# Mutating a minibinder against a 2Fe-2S cluster binding protein

The target was a 2Fe-2S iron-sulfur cluster binding domain-containing protein from Pseudomonadota: MVNVTYIDPAGASVTVGLPQGWSLMQGAVANGVDGILGECGGSCVCATCHCHVEEARLADLPAASADEVDLLDSLPEGRQANSRLACQIKASAAIEGLVVTVVPVQV

The starting design was an 80-residue minibinder: GEKEKFARLFLKKLKVFYPSAEEARREAERFLRELIEAARRSGKSSKEVAKEFVARNFPNFPEAYRITIINLFIKILAAQ

The site on the target combined a helical patch (Asp67, Asp70, Leu71, Asp73 and Ser74), a cysteine-rich loop from Leu37 to Thr48, and the tail, Val105 to Val107. The binder's first helix lay along the aspartates, its fourth met the loop, Ser74 and the tail, and its third reached Val107.

All structures and effects on binding were computed with a model, not measured. Each step applied mutations to the working design, the best so far, and was compared with it. Mutated residues always belong to the binder, and the residues they touch to the target.

## Step 1: alanine in place of Lys12, asparagine in place of Lys75

Lys12 formed a salt bridge with Asp67, and Lys75 rested against Ser74. The mutations were predicted to be deleterious, so the starting design stayed.

Ala12 made no lasting contact, while Asn75 kept touching Ser74 and added a hydrogen bond to its backbone. Binder Thr68 stopped packing against target Ala47. The lost charge pair was a plausible cause.

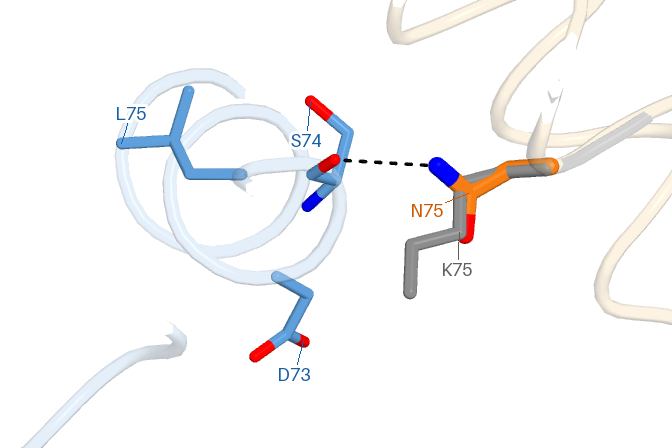
Asparagine in place of Lys75 beside Asp73, Ser74 and Leu75, with the old side chain gray, the new one orange and target residues blue. Throughout, dashed lines are the polar contacts of just the one model drawn; only those that persist from model to model count as bonds in the text.

## Step 2: tyrosine in place of Phe6, glutamate in place of Leu9

In the first helix, Phe6 lay against Asp73 and Ser74, and Leu9 against Asp67, Asp70 and Leu71. This variant was a far poorer predicted binder and was dropped.

The model could not place it confidently. A carboxylate among aspartates would probably be repelled, although the tyrosine may also have contributed.

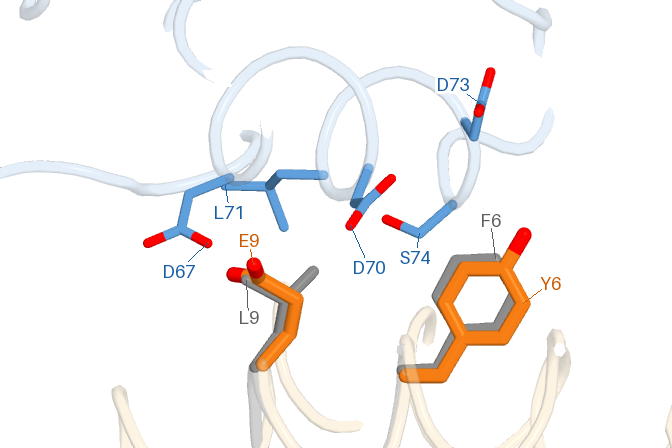
Glutamate in place of Leu9 and tyrosine in place of Phe6, overlaid on the earlier pose near Asp67, Asp70, Leu71, Asp73 and Ser74.

## Step 3: leucine in place of Val16, methionine in place of Lys51

Val16, in the first helix, only grazed Ser43, and Lys51, in the third, hardly reached Val107. The pair was predicted to be beneficial, and this variant became the working design.

Leu16 now packed against Cys44 and Met51 against Val107, which binder Lys47 also leaned on. Nonpolar side chains of suitable reach seemed to have filled gaps at the interface's edges.

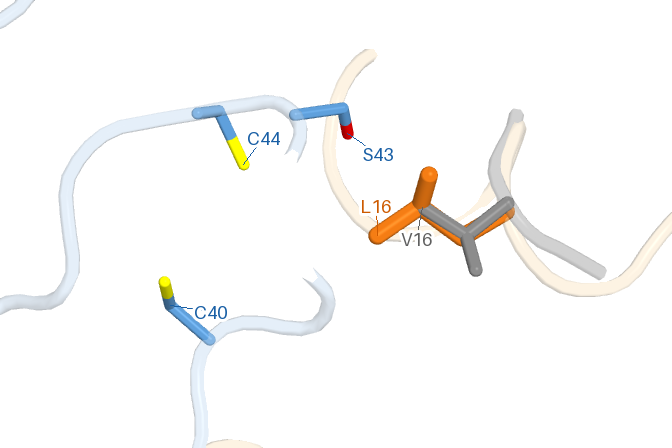
Leucine in place of Val16, with Cys40, Ser43 and Cys44.

## Step 4: arginine in place of Lys47, threonine in place of Ile67

Lys47 touched Val107 and hydrogen-bonded to its backbone, while Ile67, in the fourth helix, nestled against Thr48, Val105 and Val107. Predicted binding was much poorer, and neither mutation was kept.

No reliable pose emerged. Threonine, smaller and more polar than isoleucine, probably suited the valines badly, though arginine's share was unknown.

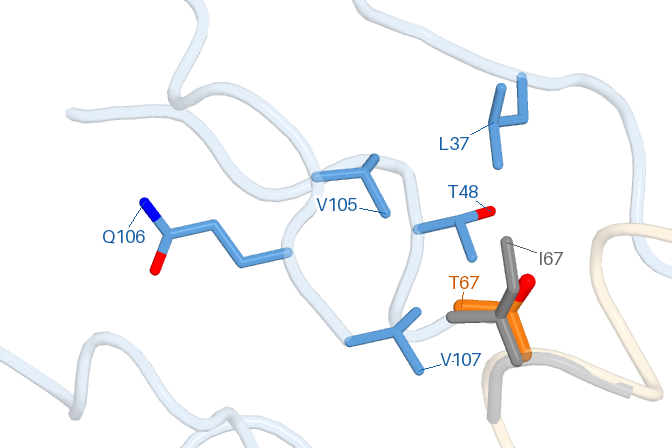
Threonine in place of Ile67, with Leu37, Thr48, Val105, Gln106 and Val107.

## Step 5: isoleucine in place of Lys13, isoleucine in place of Tyr65

Lys13 donated a hydrogen bond to the backbone of Val45. Tyr65 covered Glu39, Cys40 and Gly41 and hydrogen-bonded to the backbone of Cys40. The result was a far better predicted binder, which took over as the working design.

Ile13 packed against Val45 and Ile65 against Cys40. Binder Lys12 and Leu16 also closed on Val45, and binder Thr68 on Cys46. The loop apparently favored close nonpolar packing over the former hydrogen bonds, though neither isoleucine could be credited alone.

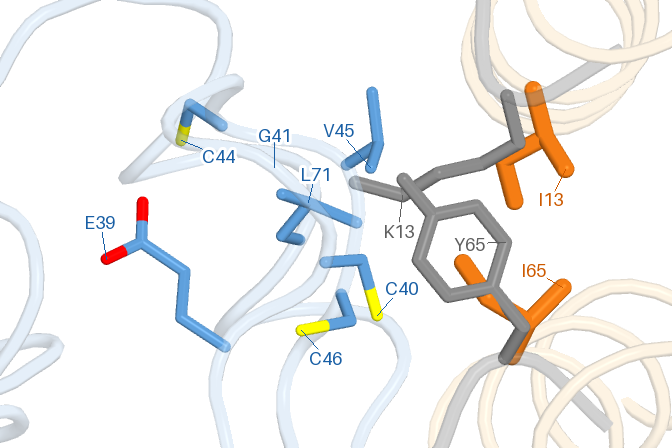
Isoleucine in place of both Tyr65 and Lys13, with Glu39, Cys40, Gly41, Cys44, Val45 and Cys46.

## Step 6: valine in place of Leu9, leucine in place of Lys47

Leu9 spanned Asp67, Asp70 and Leu71, and Lys47 held Val107 by both side chain and backbone. These changes were predicted to be deleterious and were set aside.

Val9 reached only Leu71, and Leu47 touched Val107 without the hydrogen bond. Binder Leu72 met Ser74, but binder Arg8 lost its salt bridges and Lys5 its bridge to Asp70. The shorter valine may have let the first helix shift.

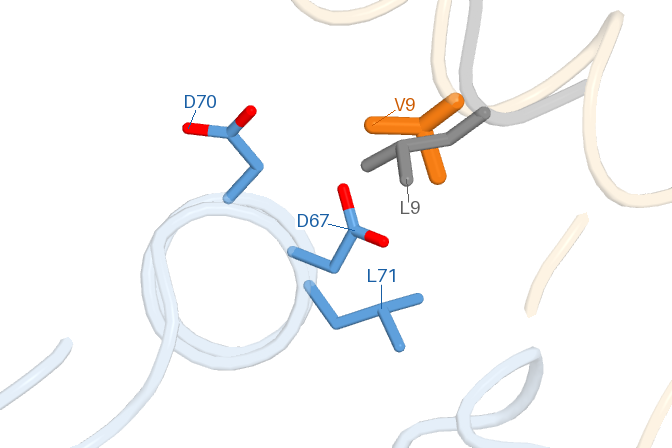
Valine in place of Leu9, with Asp67, Asp70 and Leu71.

## Step 7: glutamate in place of Lys5, valine in place of Thr68

Lys5 formed salt bridges with Asp70 and Asp73. Thr68 sat against Cys46 and hydrogen-bonded to the backbone of Ala47. The prediction was strongly deleterious, leaving the working design unchanged.

The complex could not be modelled with confidence. Either mutation could explain this: glutamate reversed a charge facing aspartates, and valine kept threonine's shape without its hydroxyl.

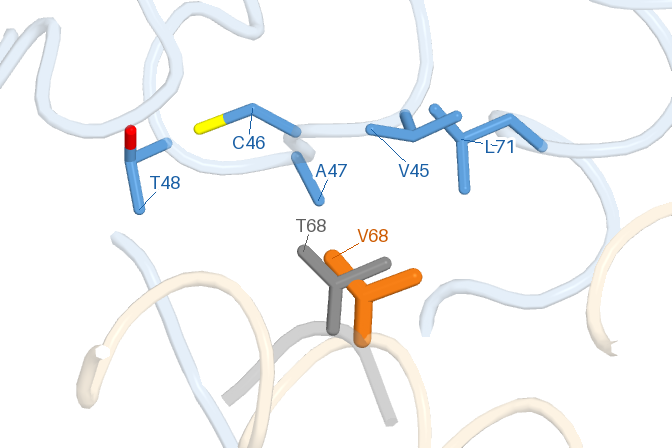
Valine in place of Thr68, with Val45, Cys46, Ala47 and Thr48.

## Step 8: tyrosine in place of Lys12, leucine in place of Lys47

Lys12 by now paired with Asp67, lay against Val45 and hydrogen-bonded to the backbone of Cys44. Lys47 still held Val107. The variant, a much poorer predicted binder, was discarded.

Its position on the target was uncertain. Leu47 had been compatible with a defined pose in step 6, so suspicion fell on tyrosine, which lacks lysine's charge and flexibility.

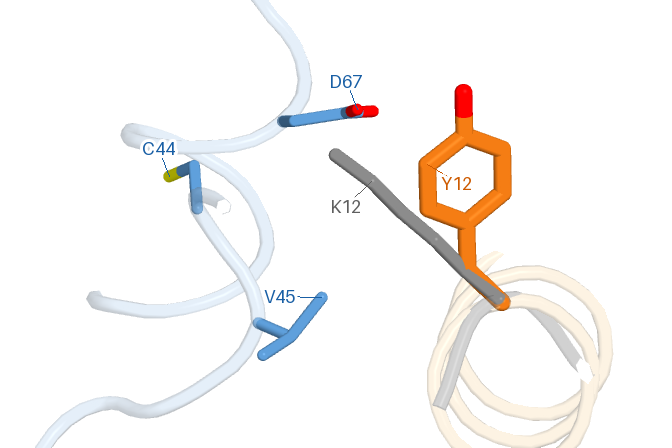
Tyrosine in place of Lys12, overlaid on the earlier pose near Cys44, Val45 and Asp67.

## Step 9: isoleucine in place of Leu9, aspartate in place of Lys47

Leu9 sat on the target's helical patch, and Lys47 on Val107. Together the mutations were predicted to be highly deleterious, and neither went forward.

Ile9 retained Asp70 and Leu71 but not Asp67, and Asp47 found no steady partner. Binder Leu72 touched Ser74, while binder Asn71 lost its hydrogen bond to the Gln106 backbone. Aspartate may have been repelled by the carboxylate that ends the modelled target chain.

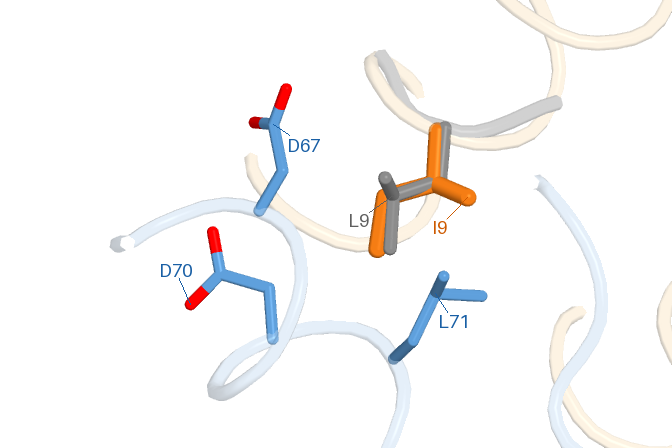
Isoleucine in place of Leu9, with Asp67, Asp70 and Leu71.

## Step 10: histidine in place of Phe6, leucine in place of Ile67

Phe6 covered Asp73 and Ser74, and Ile67 linked Thr48 with Val105 and Val107. A far poorer predicted binder resulted, and the working design stood.

His6 kept only Ser74, and Leu67 only Thr48. Binder Ala64 left Leu37 and binder Asn71 left Pro76, although Lys12 gained a hydrogen bond to the Ser43 backbone and binder Ile70 met Val107. Leucine's retreat from the valines suggested that branching mattered as well as hydrophobicity.

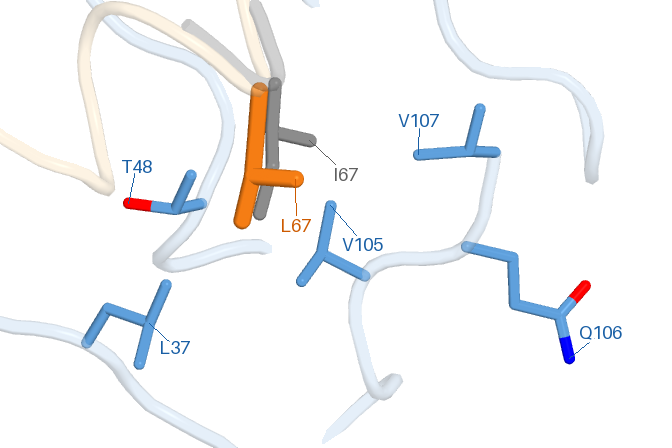
Leucine in place of Ile67, with Leu37, Thr48, Val105, Gln106 and Val107.

## Step 11: arginine in place of Phe6, phenylalanine in place of Ile13

Phe6 rested on Asp73 and Ser74, and Ile13 on Val45. The combination was predicted to be very deleterious and was not retained.

Arg6 hydrogen-bonded to Ser74 but formed no salt bridge. Phe13 touched Cys44 and Val45, yet binder Lys12 and Leu16 lost Val45, and Lys5 lost Asp73. New contacts from binder Glu63 to Leu37 and Thr68 to Ala47 did not compensate. The bulky ring may have crowded its neighbors off the loop.

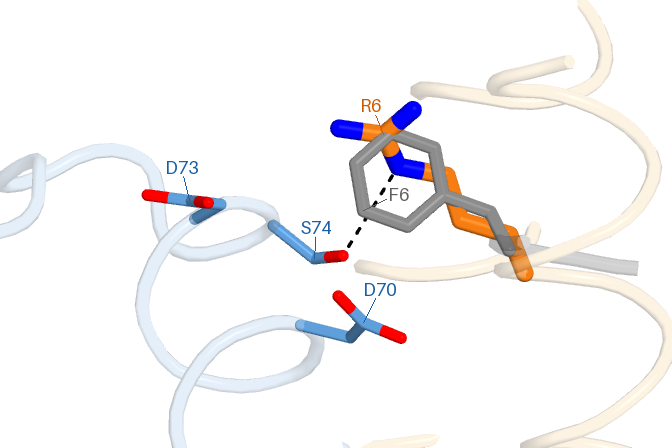
Arginine in place of Phe6, with Asp70, Asp73 and Ser74.

## Step 12: tyrosine in place of Arg8, isoleucine in place of Lys75

Arg8 paired with Asp67 and Asp70, while Lys75 touched Ser74. This was a far poorer predicted binder, so both original residues stayed.

The model gave no trustworthy arrangement. Both mutations removed positive charge near an acidic surface, probably weakening the attraction.

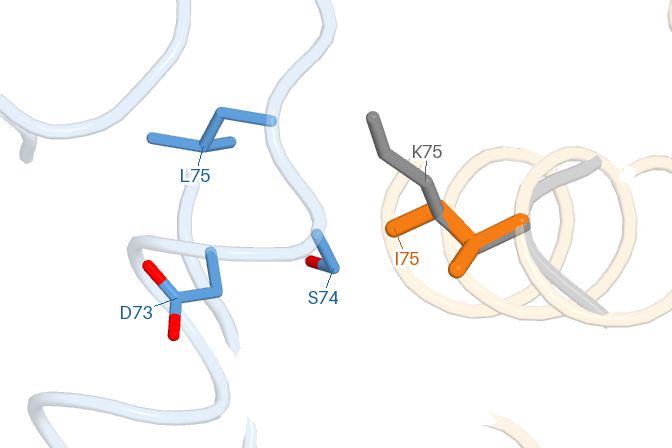
Isoleucine in place of Lys75, overlaid on the earlier pose near Asp73, Ser74 and Leu75.

## Step 13: serine in place of Ile13, isoleucine in place of Ala64

Ile13 packed against Val45, and Ala64, in the fourth helix, against Leu37 and Thr48. The effect was predicted to be strongly deleterious, and the variant was abandoned.

Ser13 traded packing for a hydrogen bond to the Val45 backbone. Ile64 added Glu39 and Cys40 to alanine's partners, but binder Ile67 lost Thr48. Serine probably left Val45 less covered, and the larger residue at 64 may have propped the helix away.

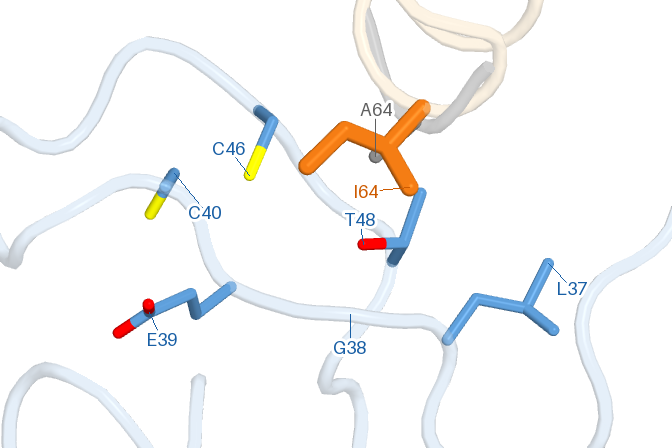
Isoleucine in place of Ala64, with Leu37, Gly38, Glu39, Cys40, Cys46 and Thr48.

## Step 14: tyrosine in place of Lys12, phenylalanine in place of Ile70

Lys12 connected Cys44, Val45 and Asp67, whereas Ile70 only brushed Val107. The variant was a much poorer predicted binder and went no further.

As in step 8, no dependable pose was found. Seeing this with different companion mutations strengthened the case against Tyr12.

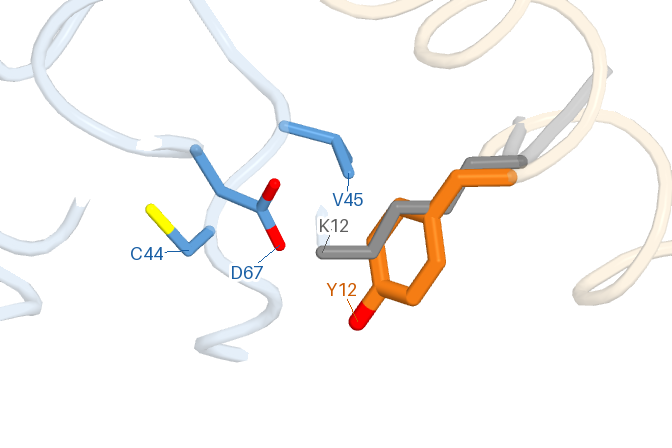
Tyrosine in place of Lys12, with Cys44, Val45 and Asp67.

## Step 15: glycine in place of Arg8, glutamate in place of Ile65

Arg8 formed salt bridges with Asp67 and Asp70, and Ile65 lay on Cys40. These mutations were predicted to be deleterious and were not adopted.

Gly8 had no stable contact, while Glu65 still touched Cys40 and binder Glu63 reached Leu37. Losing the salt bridges was a likely cost, and glycine also tends to destabilize helices.

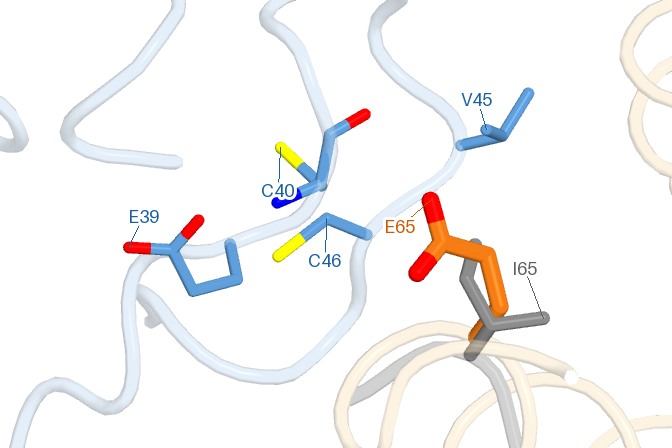
Glutamate in place of Ile65, with Glu39, Cys40, Val45 and Cys46.

## Step 16: histidine in place of Lys5, isoleucine in place of Leu9

Lys5 paired with Asp70 and Asp73, and Leu9 touched Asp67, Asp70 and Leu71. The outcome was a poorer predicted binder, so the working design remained.

Ile9 kept all of leucine's partners this time. His5 touched and hydrogen-bonded to Asp70 but made no salt bridges, so the mostly uncharged histidine was the likelier cause.

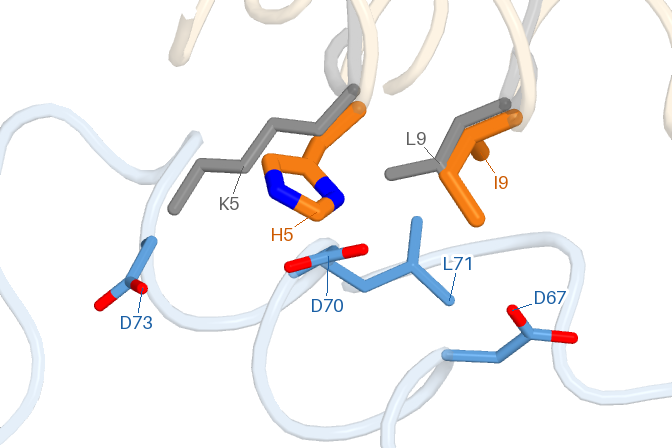
Isoleucine in place of Leu9 and histidine in place of Lys5, with Asp67, Asp70, Leu71 and Asp73.

## Step 17: threonine in place of Ile70, arginine in place of Lys75

Ile70 scarcely reached Val107, and Lys75 lay against Ser74. The pair was predicted to be roughly neutral and was not carried forward.

Thr70 remained peripheral. Arg75 kept its Ser74 contact and hydrogen-bonded to the backbones of Asp73, Ser74 and Leu75. The contacts did not explain why these extra bonds brought no gain.

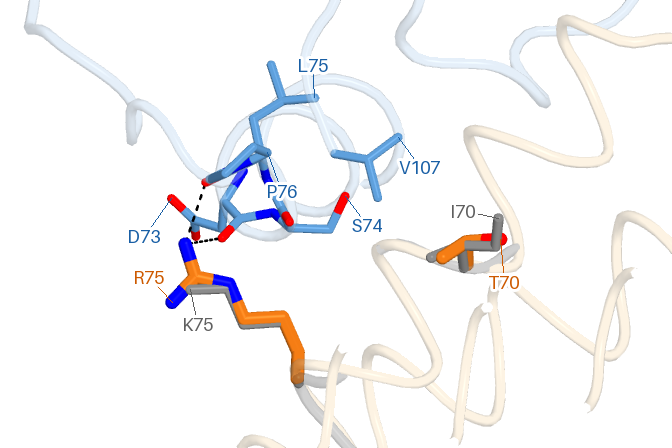
Arginine in place of Lys75 and threonine in place of Ile70, with Asp73, Ser74, Leu75, Pro76 and Val107.

## Step 18: glutamine in place of Leu9, glutamate in place of Ala64

Leu9 packed against Leu71 and the neighboring aspartates, and Ala64 against Leu37 and Thr48. The mutations were predicted to be severely deleterious and were left out.

The model settled on no convincing pose. Both changes put polar groups where nonpolar ones had packed, probably making burial costly.

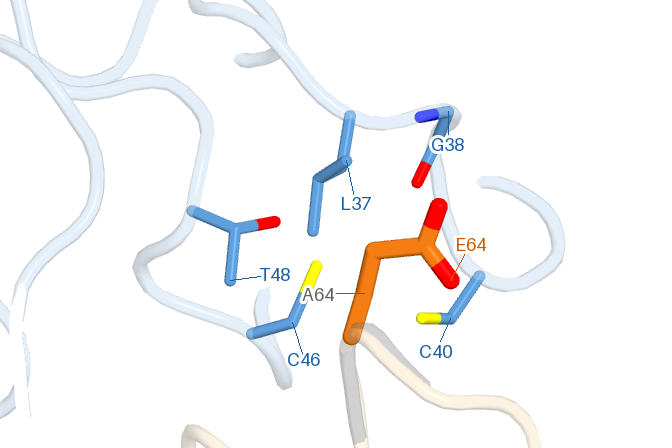
Glutamate in place of Ala64, overlaid on the earlier pose near Leu37, Gly38, Cys40, Cys46 and Thr48.

## The final design

The best design overall was the one from step 5, carrying Ile13, Leu16, Met51 and Ile65. It was a far better predicted binder than the start, with a confidently modelled interface.

Its sequence was: GEKEKFARLFLKILKLFYPSAEEARREAERFLRELIEAARRSGKSSKEVAMEFVARNFPNFPEAIRITIINLFIKILAAQ

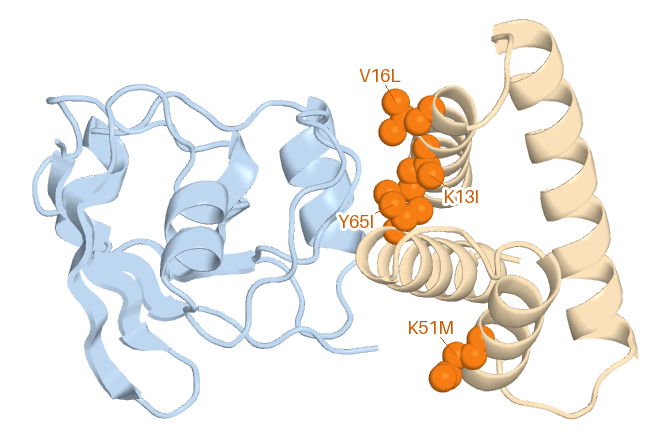
The whole final complex, with the target pale blue, the binder pale orange and side chains that differ from the start as orange spheres.

## What this target wants from a binder

Mutations always came in pairs, so preferences at single positions are inferences. Against the target's aspartates, the predictions favored positive charge from binder Lys5, Arg8 and Lys12, with Phe6 and Leu9 packing alongside.

At the cysteine-rich loop, they favored medium-sized aliphatic side chains: binder Ile13 and Leu16 on Val45, and Ile65 on Cys40. They also favored keeping a small Ala64 against Leu37 and Thr48, and Thr68 bonded to the target's Ala47 backbone.

At the tail, binder Ile67 and Met51 supplied nonpolar cover, while Lys47 and Asn71 hydrogen-bonded to the backbone. Binder positions 70 and 75 tolerated threonine and arginine together.

The predictions disfavored removing or reversing the first helix's charges at 5, 8 and 12, polar residues at 9, 13 or 67, aromatic rings at 12 or 13, larger residues at 64, and aspartate at 47. Extra hydrogen bonds did not by themselves make a better predicted binder.